Biochemist: The target is a YolD-like family protein, possibly just one domain of it, and the binder is a nanobody.

Target: MIGLPTLSKKHAAQRPTRDEFELEELGNQLFEAREEGAEIFLTVWGMDEQVRGRISNMDPRTRLVHVECDGDTLKVPYLDIMNVESPRD

Starting design: EVQLVESGGGVVQPGGSLRLSCAASGFTLSKFIMYWYRQAAGIERELIAAIYTSGRTNYVDSVKGRFTISRDNSENTMYLQMNSLRAEDTGLYYCARLVLLGGFPDKLTPDFFSWGQGTLVTVSS

This is the structural model for those sequences.
Amino acid sequence: MIGLPTLSKKHAAQRPTRDEFELEELGNQLFEAREEGAEIFLTVWGMDEQVRGRISNMDPRTRLVHVECDGDTLKVPYLDIMNVESPRD
Amino acid sequence: EVQLVESGGGVVQPGGSLRLSCAASGFTLSKFIMYWYRQAAGIERELIAAIYTSGRTNYVDSVKGRFTISRDNSENTMYLQMNSLRAEDTGLYYCARLVLLGGFPDKLTPDFFSWGQGTLVTVSS
């Protein structure tokens, strides 16, 4: 029996739904990391690799989180952030 | 739904001790940054202490070494141990949960918190 799984583009994949408290928890984690100047890893929906860096800004107008990565600034939509981790603890 | 209930306030002599409790319901306390604030009559609420989701703590200078914030995750309760109390510690003590309301504040204002009703601490000579 040949059953090769077909990996298709994410046409059917959705960003996971999070309720208000889960989003508030995420917000608390991001705010805490920014205030501490901590280096973090972000798991971002639609990206294969984690984003590593320090939060320099959380822009309320655009809803983008600005992450400093080796002298570059990556702007990540707040709602695309799935997880926040500390590198070594 | 979401509730914060402070208790443990009372009348105490200068140099005395009190332990305040903040019982939380409707959410998991350890997943939020939690604060103690106090308010003396005629003055704006004053930040005293914070306990972060990591468990790290921070204090304002006026209470460092005298007050200790802690939490018990199994009881979903935050505490403030207050030692060496002084007259200037008199006030209404509030616990507060940081709620960002989908915003990204540059400065924390009272509207970014969910508040308890407060518990009164009176240090009388």
């Amino acid at each position: 029996m040949i059953g090769l799984p077909t990996l298709s583009k994410k046409h059917a994949a959705q960003r996971p739904t999070r309720d208000e408290f889960e989003l508030e928890e995420l917000g608390n984690q991001l705010f805490e990391a920014r205030e501490e100047g901590a280096e973090i890893f972000l798991t971002v929906w639609g990206m294969d690799e984690q984003v590593r860096g320090r939060i320099s800004n959380m822009d309320p107008r655009t809803r983008l989180v600005h992450v400093e990565c080796d002298g570059d600034t990556l702007k990540v939509p707040y709602l695309d952030i799935m997880n926040v981790e500390s590198p070594r603890d | 739904e979401v509730q914060l209930v402070e208790s443990g306030g009372g009348v105490v002599q200068p140099g005395g001790s009190l332990r305040l409790s903040c019982a939380a319901s409707g959410f998991t306390l350890s997943k939020f940054i939690m604060y103690w604030y106090r308010q003396a009559a005629g003055i704006e609420r004053e930040l005293i202490a914070a306990i972060y989701t990591s468990g790290r703590t921070n204090y304002v200078d006026s209470v460092k070494g005298r007050f200790t914030i802690s939490r018990d995750n199994s009881e979903n309760t935050m505490y403030l141990q207050m030692n060496s109390l002084r007259a200037e510690d008199t006030g209404l003590y509030y616990c507060a949960r940081l709620v960002l309301l989908g915003g990204f504040p540059d400065k924390l204002t009272p509207d970014f918190f969910s508040w308890g009703q407060g518990t009164l601490v009176t240090v009388s000579s």

How does the nanobody sit on the target?

Structural biologist: Every structure and binding effect we discuss is computed, not measured. Numbering runs sequentially along each chain, without an antibody scheme.

The binder lies against an acidic helical face. In CDR1, Phe27 rests on target Phe21, and Lys31 and Phe32 meet target Glu25. In CDR2, Thr53 and Ser54 hydrogen-bond to target Glu32, while Arg56 pairs with target Glu36. In CDR3, Leu98 and Leu108 cover target Phe31, and Phe104 reaches the patch around target Met58. At the centre, target Asn28 makes backbone hydrogen bonds with binder Ile33 and Leu98. This design is our first baseline.

Biochemist: Does L98I strengthen or weaken the complex?

Structural biologist: It is predicted to weaken it. Binder Leu98 fits against target Asn28 and Phe31, and with isoleucine the nanobody cannot be placed reliably. Isoleucine is similarly hydrophobic but branches closer to the backbone, so shape probably matters here.

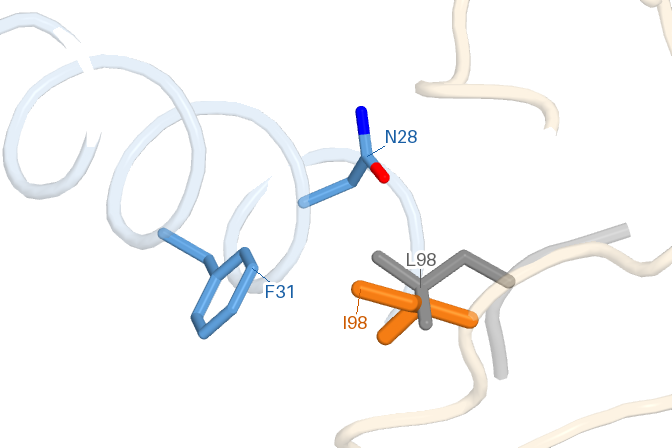
L98I beside target Asn28 and Phe31, with the old side chain gray, the new one orange and target residues blue. In every panel, a dashed line is a polar contact in that particular model; the text counts only contacts that most of the models share.

Biochemist: Would K31S+L98Q+F104M make the binder better?

Structural biologist: Probably not; it looks worse in the prediction, and its position is uncertain. The changes remove a positive charge beside target Glu25, put a polar amide where leucine meets target Phe31, and take a ring from the target's Met58 patch. Any of these could contribute.

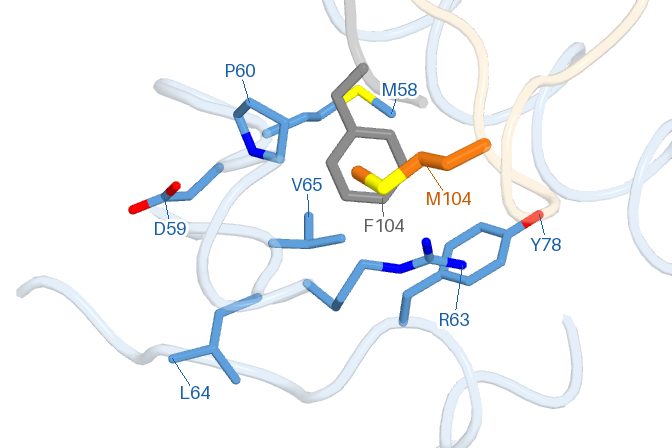
F104M, overlaid on the earlier design's pose, near target Met58, Pro60 and Tyr78.

Biochemist: Does L100Y+F104L+L108Y weaken binding?

Structural biologist: Yes, it is expected to. In the baseline's CDR3, Leu100 lies on target Gly27, Phe104 on the target's Met58 patch and Leu108 on target Phe31. Two tyrosines may add too much bulk, but there is no dependable pose to check that against.

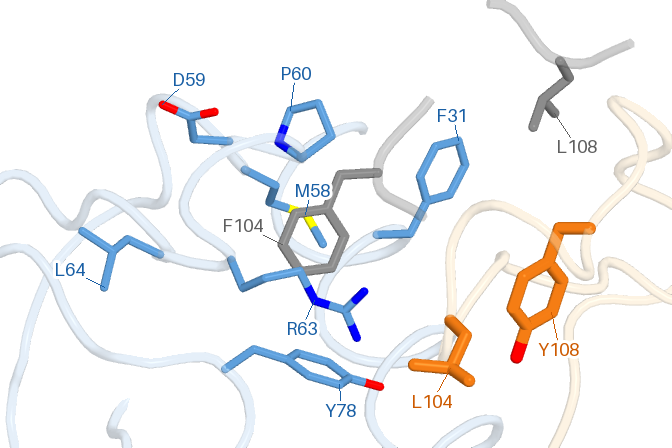
F104L and L108Y, overlaid on the earlier design's pose, with target Phe31, Met58 and Tyr78.

Biochemist: What does F32R+R97Y+L98F do to binding?

Structural biologist: Predicted binding becomes weaker, with no settled arrangement. Binder Phe32 normally spans target Glu24, Glu25 and Asn28, and binder Arg97 forms a salt bridge with that Glu24. Tyrosine cannot supply the charge, and a ring at 98 may crowd target Phe31. Whatever the new arginine offers this acidic surface, it does not rescue the combination.

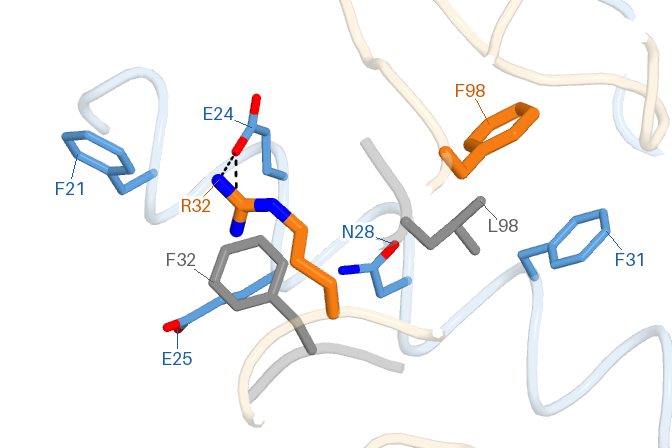
F32R and L98F with target Glu24, Glu25, Asn28 and Phe31.

Biochemist: Does I33Y give a better or a worse binder?

Structural biologist: A worse one, as modelled. Ile33 in CDR1 sits against target Asn28 and Glu32 and makes one of the central backbone hydrogen bonds. A long aromatic side chain may not fit there, though the candidate's placement is too doubtful to show a clash.

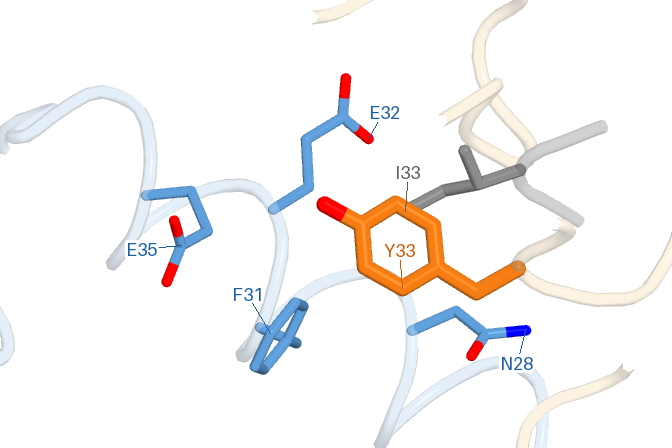
I33Y with target Asn28, Phe31, Glu32 and Glu35.

Biochemist: Does F104L alone strengthen or weaken the complex?

Structural biologist: Neither, by the prediction, so the baseline keeps phenylalanine. Its ring touches target Met58, Asp59, Pro60, Arg63 and Tyr78, whereas leucine keeps Met58 and Tyr78 and picks up target Val65. This patch seems to accept either hydrophobe, which casts suspicion on the tyrosines in L100Y+F104L+L108Y.

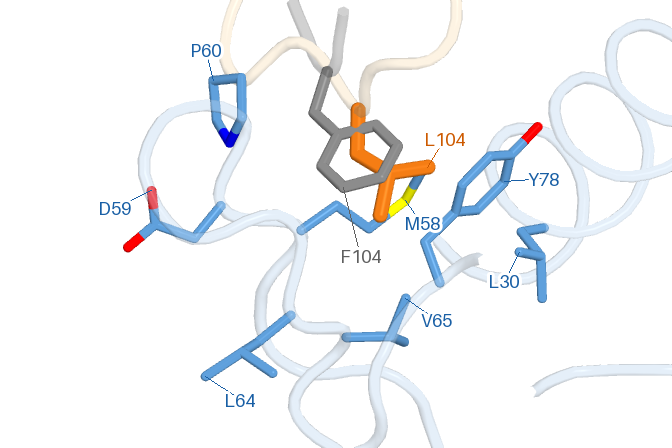
F104L among target Met58, Pro60, Val65 and Tyr78.

Biochemist: Would F32K+R97V+P105Q improve the binder?

Structural biologist: Probably not; it is computed to be worse, without a clear binding geometry. It gives up the ring lying across the target helix and the arginine that pairs with target Glu24. Binder Pro105 only grazes target Phe31 and Arg34, but replacing it could loosen CDR3.

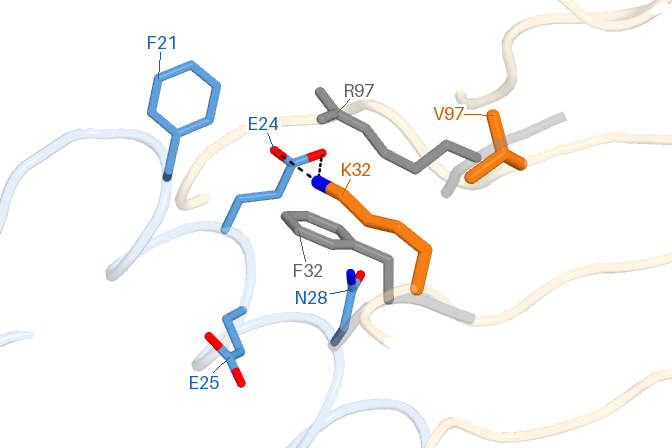
F32K and R97V with target Phe21, Glu24, Glu25 and Asn28.

Biochemist: Does T53F+V99G+L100I weaken binding?

Structural biologist: Yes, that is the prediction, and the pose is unresolved. Phenylalanine lacks the hydroxyl that binder Thr53 offers target Glu32. Glycine removes the side chain resting on target Glu24, and isoleucine alters the shape facing target Gly27. Their effects cannot be separated.

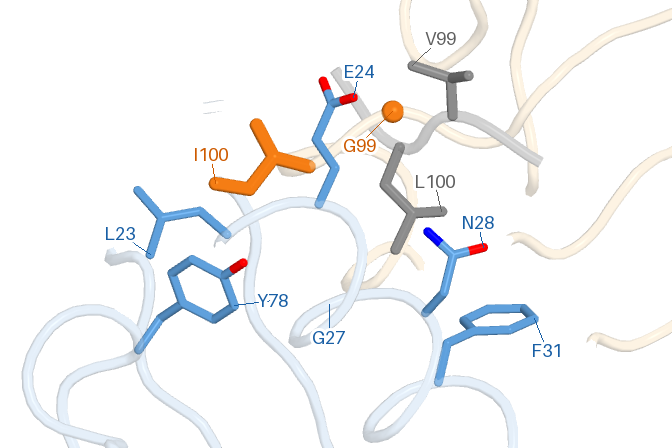
L100I and V99G with target Glu24, Gly27 and Asn28.

Biochemist: What consequence does L100H have?

Structural biologist: Modelled binding becomes stronger, and this candidate becomes the baseline. Where leucine lies against target Gly27, binder His100 makes a backbone hydrogen bond with target Glu24, and neighbouring Leu101 takes over the Gly27 contact. CDR3 appears to gain a polar anchor while still covering the flat spot that glycine leaves on the helix.

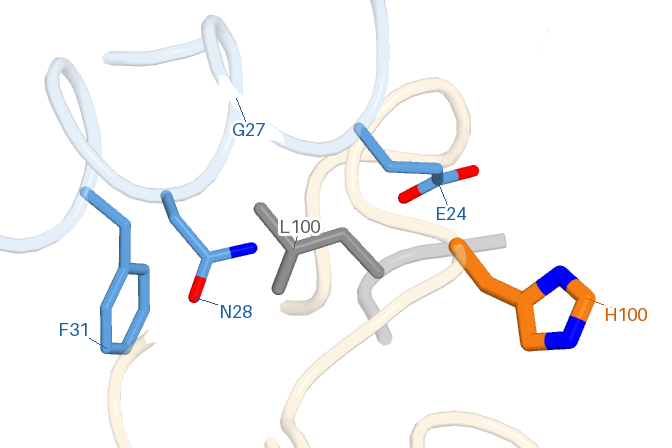
L100H with target Glu24, Gly27, Asn28 and Phe31.

Biochemist: On that baseline, is F32L+S54E+L98V better or worse?

Structural biologist: Far worse, in the prediction, with no trustworthy placement. Binder Ser54 hydrogen-bonds to target Glu32, so a glutamate there probably brings like charges together. The other changes shrink side chains that cover the target helix between Phe21 and Phe31.

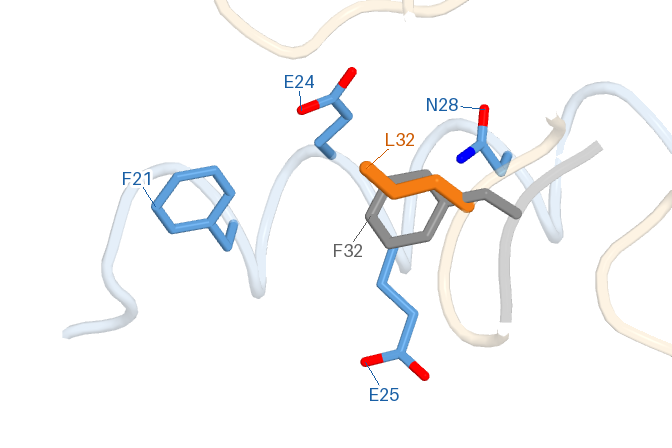
F32L with target Phe21, Glu24, Glu25 and Asn28.

Biochemist: Does F32A+S54M+R56Y strengthen or weaken the complex?

Structural biologist: It is expected to weaken it. The new contacts are uncertain, but three groups the baseline uses are gone: the ring over target Glu24 and Glu25, the hydroxyl at target Glu32 and the positive charge at target Glu36. Both CDR1 and CDR2 may lose some grip.

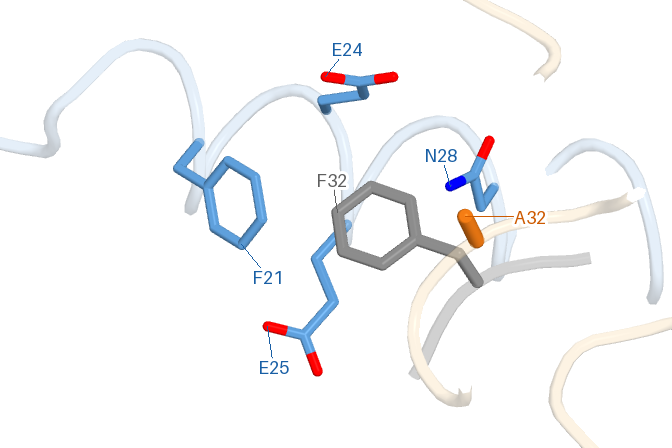
F32A with target Phe21, Glu24, Glu25 and Asn28.

Biochemist: Would Y52S+L98D+G102W make it better?

Structural biologist: Probably not; it is predicted to be far worse and finds no convincing pose. In the baseline, Tyr52 leans on target Glu32 and hydrogen-bonds to target Glu35, which serine is probably too short to do. Aspartate at 98 brings a charge toward target Phe31, and tryptophan may distort the turn where Gly102 makes a backbone hydrogen bond with target Arg63.

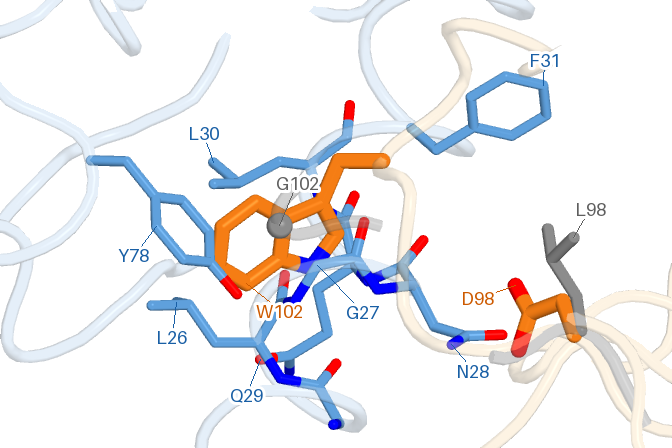
G102W and L98D, overlaid on the earlier design's pose, with target Gly27, Asn28, Phe31 and Tyr78.

Biochemist: Does I33Q+R56Y+L101H weaken binding?

Structural biologist: Yes, greatly, as computed. Binder Ile33 and Leu101 together cover target Gly27, Asn28, Phe31 and Glu32. Making both more polar could spoil that packing, while tyrosine forfeits the salt bridge to target Glu36. I infer this from the baseline, since the candidate's own pose is unreliable.

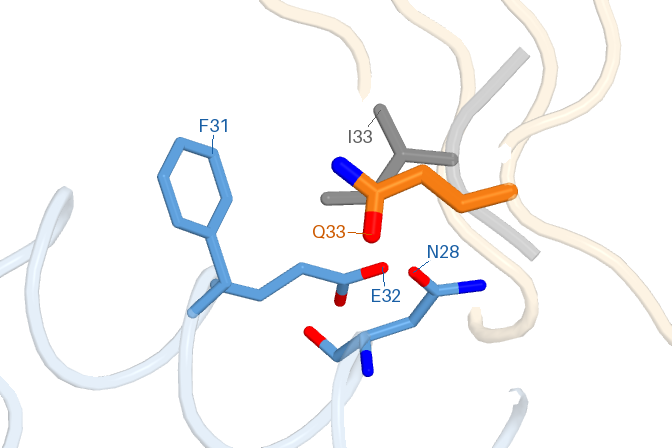
I33Q with target Asn28, Phe31 and Glu32.

Biochemist: What happens to binding with G26Y+F32W+L98K?

Structural biologist: It is predicted to become much weaker, and the complex is poorly defined. Binder Gly26 only skims target Phe21, but tyrosine there and tryptophan at 32 add considerable bulk to CDR1. Lysine puts a charge where leucine meets target Phe31. Every candidate that replaces Leu98 has fared worse so far, though only L98I isolates the position.

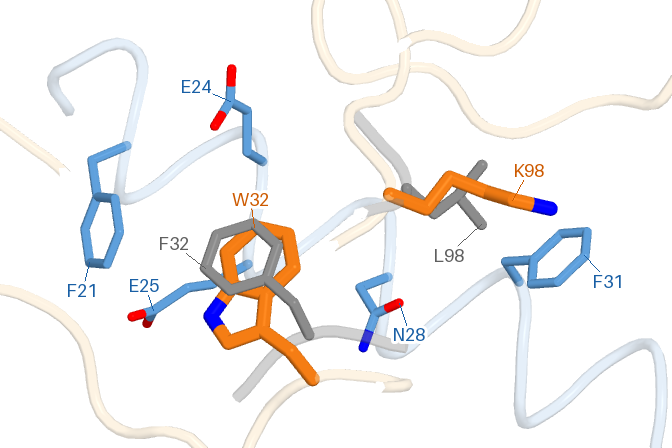
F32W and L98K with target Phe21, Glu24, Asn28 and Phe31.

Biochemist: Does F27W turn this into a better or a worse binder?

Structural biologist: A better one, by the prediction, so it joins L100H in the baseline. Both rings rest on target Phe21, and the larger indole may cover it more fully. Over in CDR3, His100 also gains another hydrogen bond to target Glu24, so part of the benefit may be indirect.

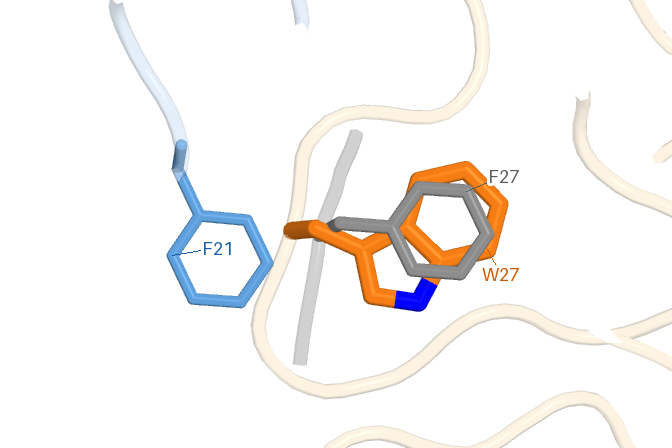
F27W beside target Phe21.

Biochemist: Does M34T+T53W+N58Y strengthen or weaken the complex?

Structural biologist: It weakens the modelled complex sharply and leaves its geometry in doubt. Tryptophan replaces a small residue hydrogen-bonded to target Glu32 and may be too large for the site. Binder Met34 and Asn58 have no consistent target contact, although that methionine usually points into a nanobody's core and could support CDR1.

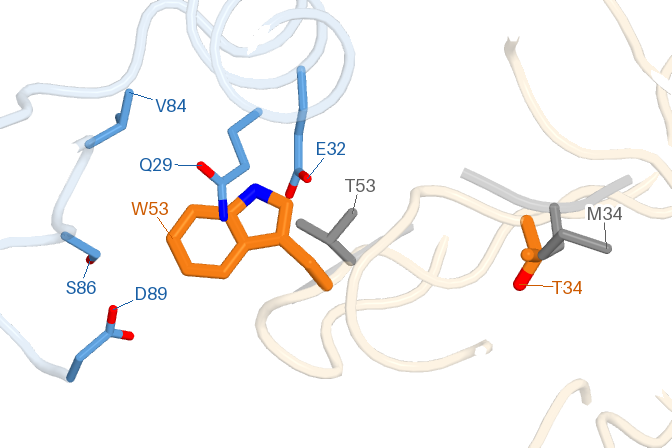
T53W and M34T with target residues including Gln29 and Glu32.

Biochemist: Would T53I+G103F+P110D make the binder better?

Structural biologist: Probably, yes; predicted binding improves, and all three changes enter the baseline. Binder Ile53 gives up threonine's side-chain hydrogen bond to target Glu32 but keeps the backbone one, and its packing extends to target Asn28 and Gln29. Binder Phe103 only brushes target Pro60, and position 110 has no steady contact before or after. The wider packing at 53 is a plausible cause, but effects on the shape of CDR3 cannot be excluded.

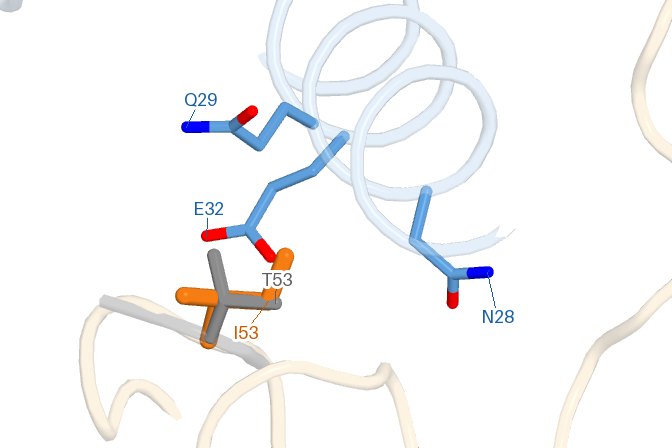
T53I with target Asn28, Gln29 and Glu32.

Biochemist: Does K31R weaken binding?

Structural biologist: No, computed binding looks unaffected, and the baseline keeps lysine. Both CDR1 side chains lie against target Glu25, and arginine adds a salt bridge to it. The cost of drawing the charges away from water may cancel the gain.

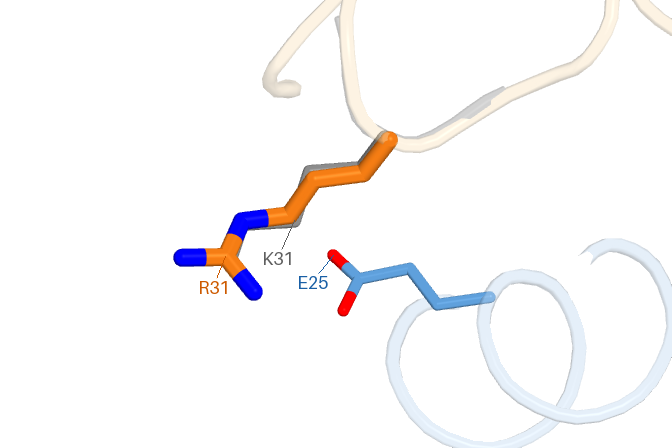
K31R beside target Glu25.

Biochemist: What consequence does I53S+S54Y+H100K have?

Structural biologist: Predicted binding becomes far weaker. Binder Ser53 gains a hydrogen bond to target Glu32 but loses isoleucine's packing. Tyr54 touches target Glu32 and Glu36, trading its hydrogen bonds to the first for one to the second. Lys100 keeps only the backbone bond to target Glu24.

Elsewhere, binder Arg97 gains a salt bridge to target Glu24 and Phe103 meets target Arg63, but Trp27 leaves target Phe21 and Leu98 loses its backbone bond to target Asn28. The whole binder seems to shift, and the new contacts apparently do not compensate.

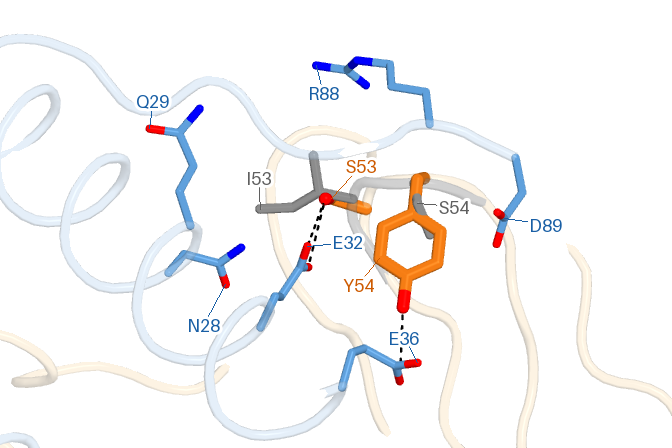
I53S and S54Y with target Asn28, Gln29, Glu32 and Glu36.

Biochemist: Which design is best overall?

Structural biologist: The one carrying F27W+T53I+L100H+G103F+P110D. It is predicted to bind far better than the start, and its interface is modelled with confidence.

Final design: EVQLVESGGGVVQPGGSLRLSCAASGWTLSKFIMYWYRQAAGIERELIAAIYISGRTNYVDSVKGRFTISRDNSENTMYLQMNSLRAEDTGLYYCARLVHLGFFPDKLTDDFFSWGQGTLVTVSS

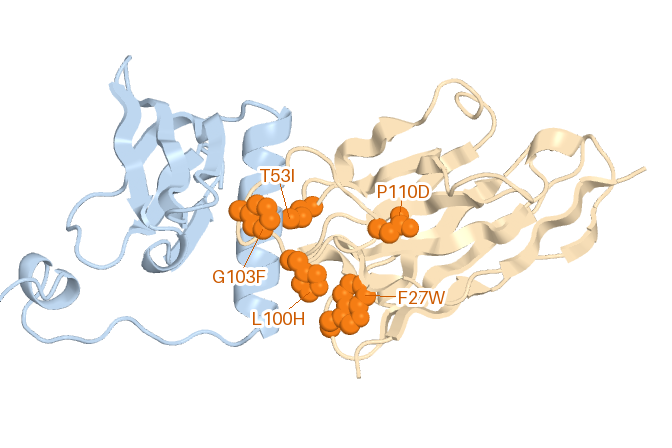
The final complex, with the target pale blue, the binder pale orange and side chains that differ from the start as orange spheres.

Biochemist: So what does this target want from a binder?

Structural biologist: The predictions favor close packing along its helix, secured by hydrogen bonds. At the centre, they favor binder Phe32 across target Glu24, Glu25 and Asn28, with Ile33 and Leu98 making backbone bonds to that Asn28. Those two aliphatic side chains, with binder Leu101 and Leu108, surround target Phe31.

Single changes support tryptophan at 27 against target Phe21 and histidine at 100 against target Glu24. The evidence in CDR2 comes only from combinations, which favor isoleucine at 53, a small hydroxyl at 54 for target Glu32 and arginine at 56 for target Glu36. There is some freedom at 104, which accepts phenylalanine or leucine, and at 31, which accepts lysine or arginine.

The predictions argue against reshaping Leu98 or putting tyrosine at 33. Less directly, they discourage replacing Phe32, large rings at 53 and an acid facing target Glu32. Although the surface is acidic, an extra salt bridge does not by itself ensure better predicted binding.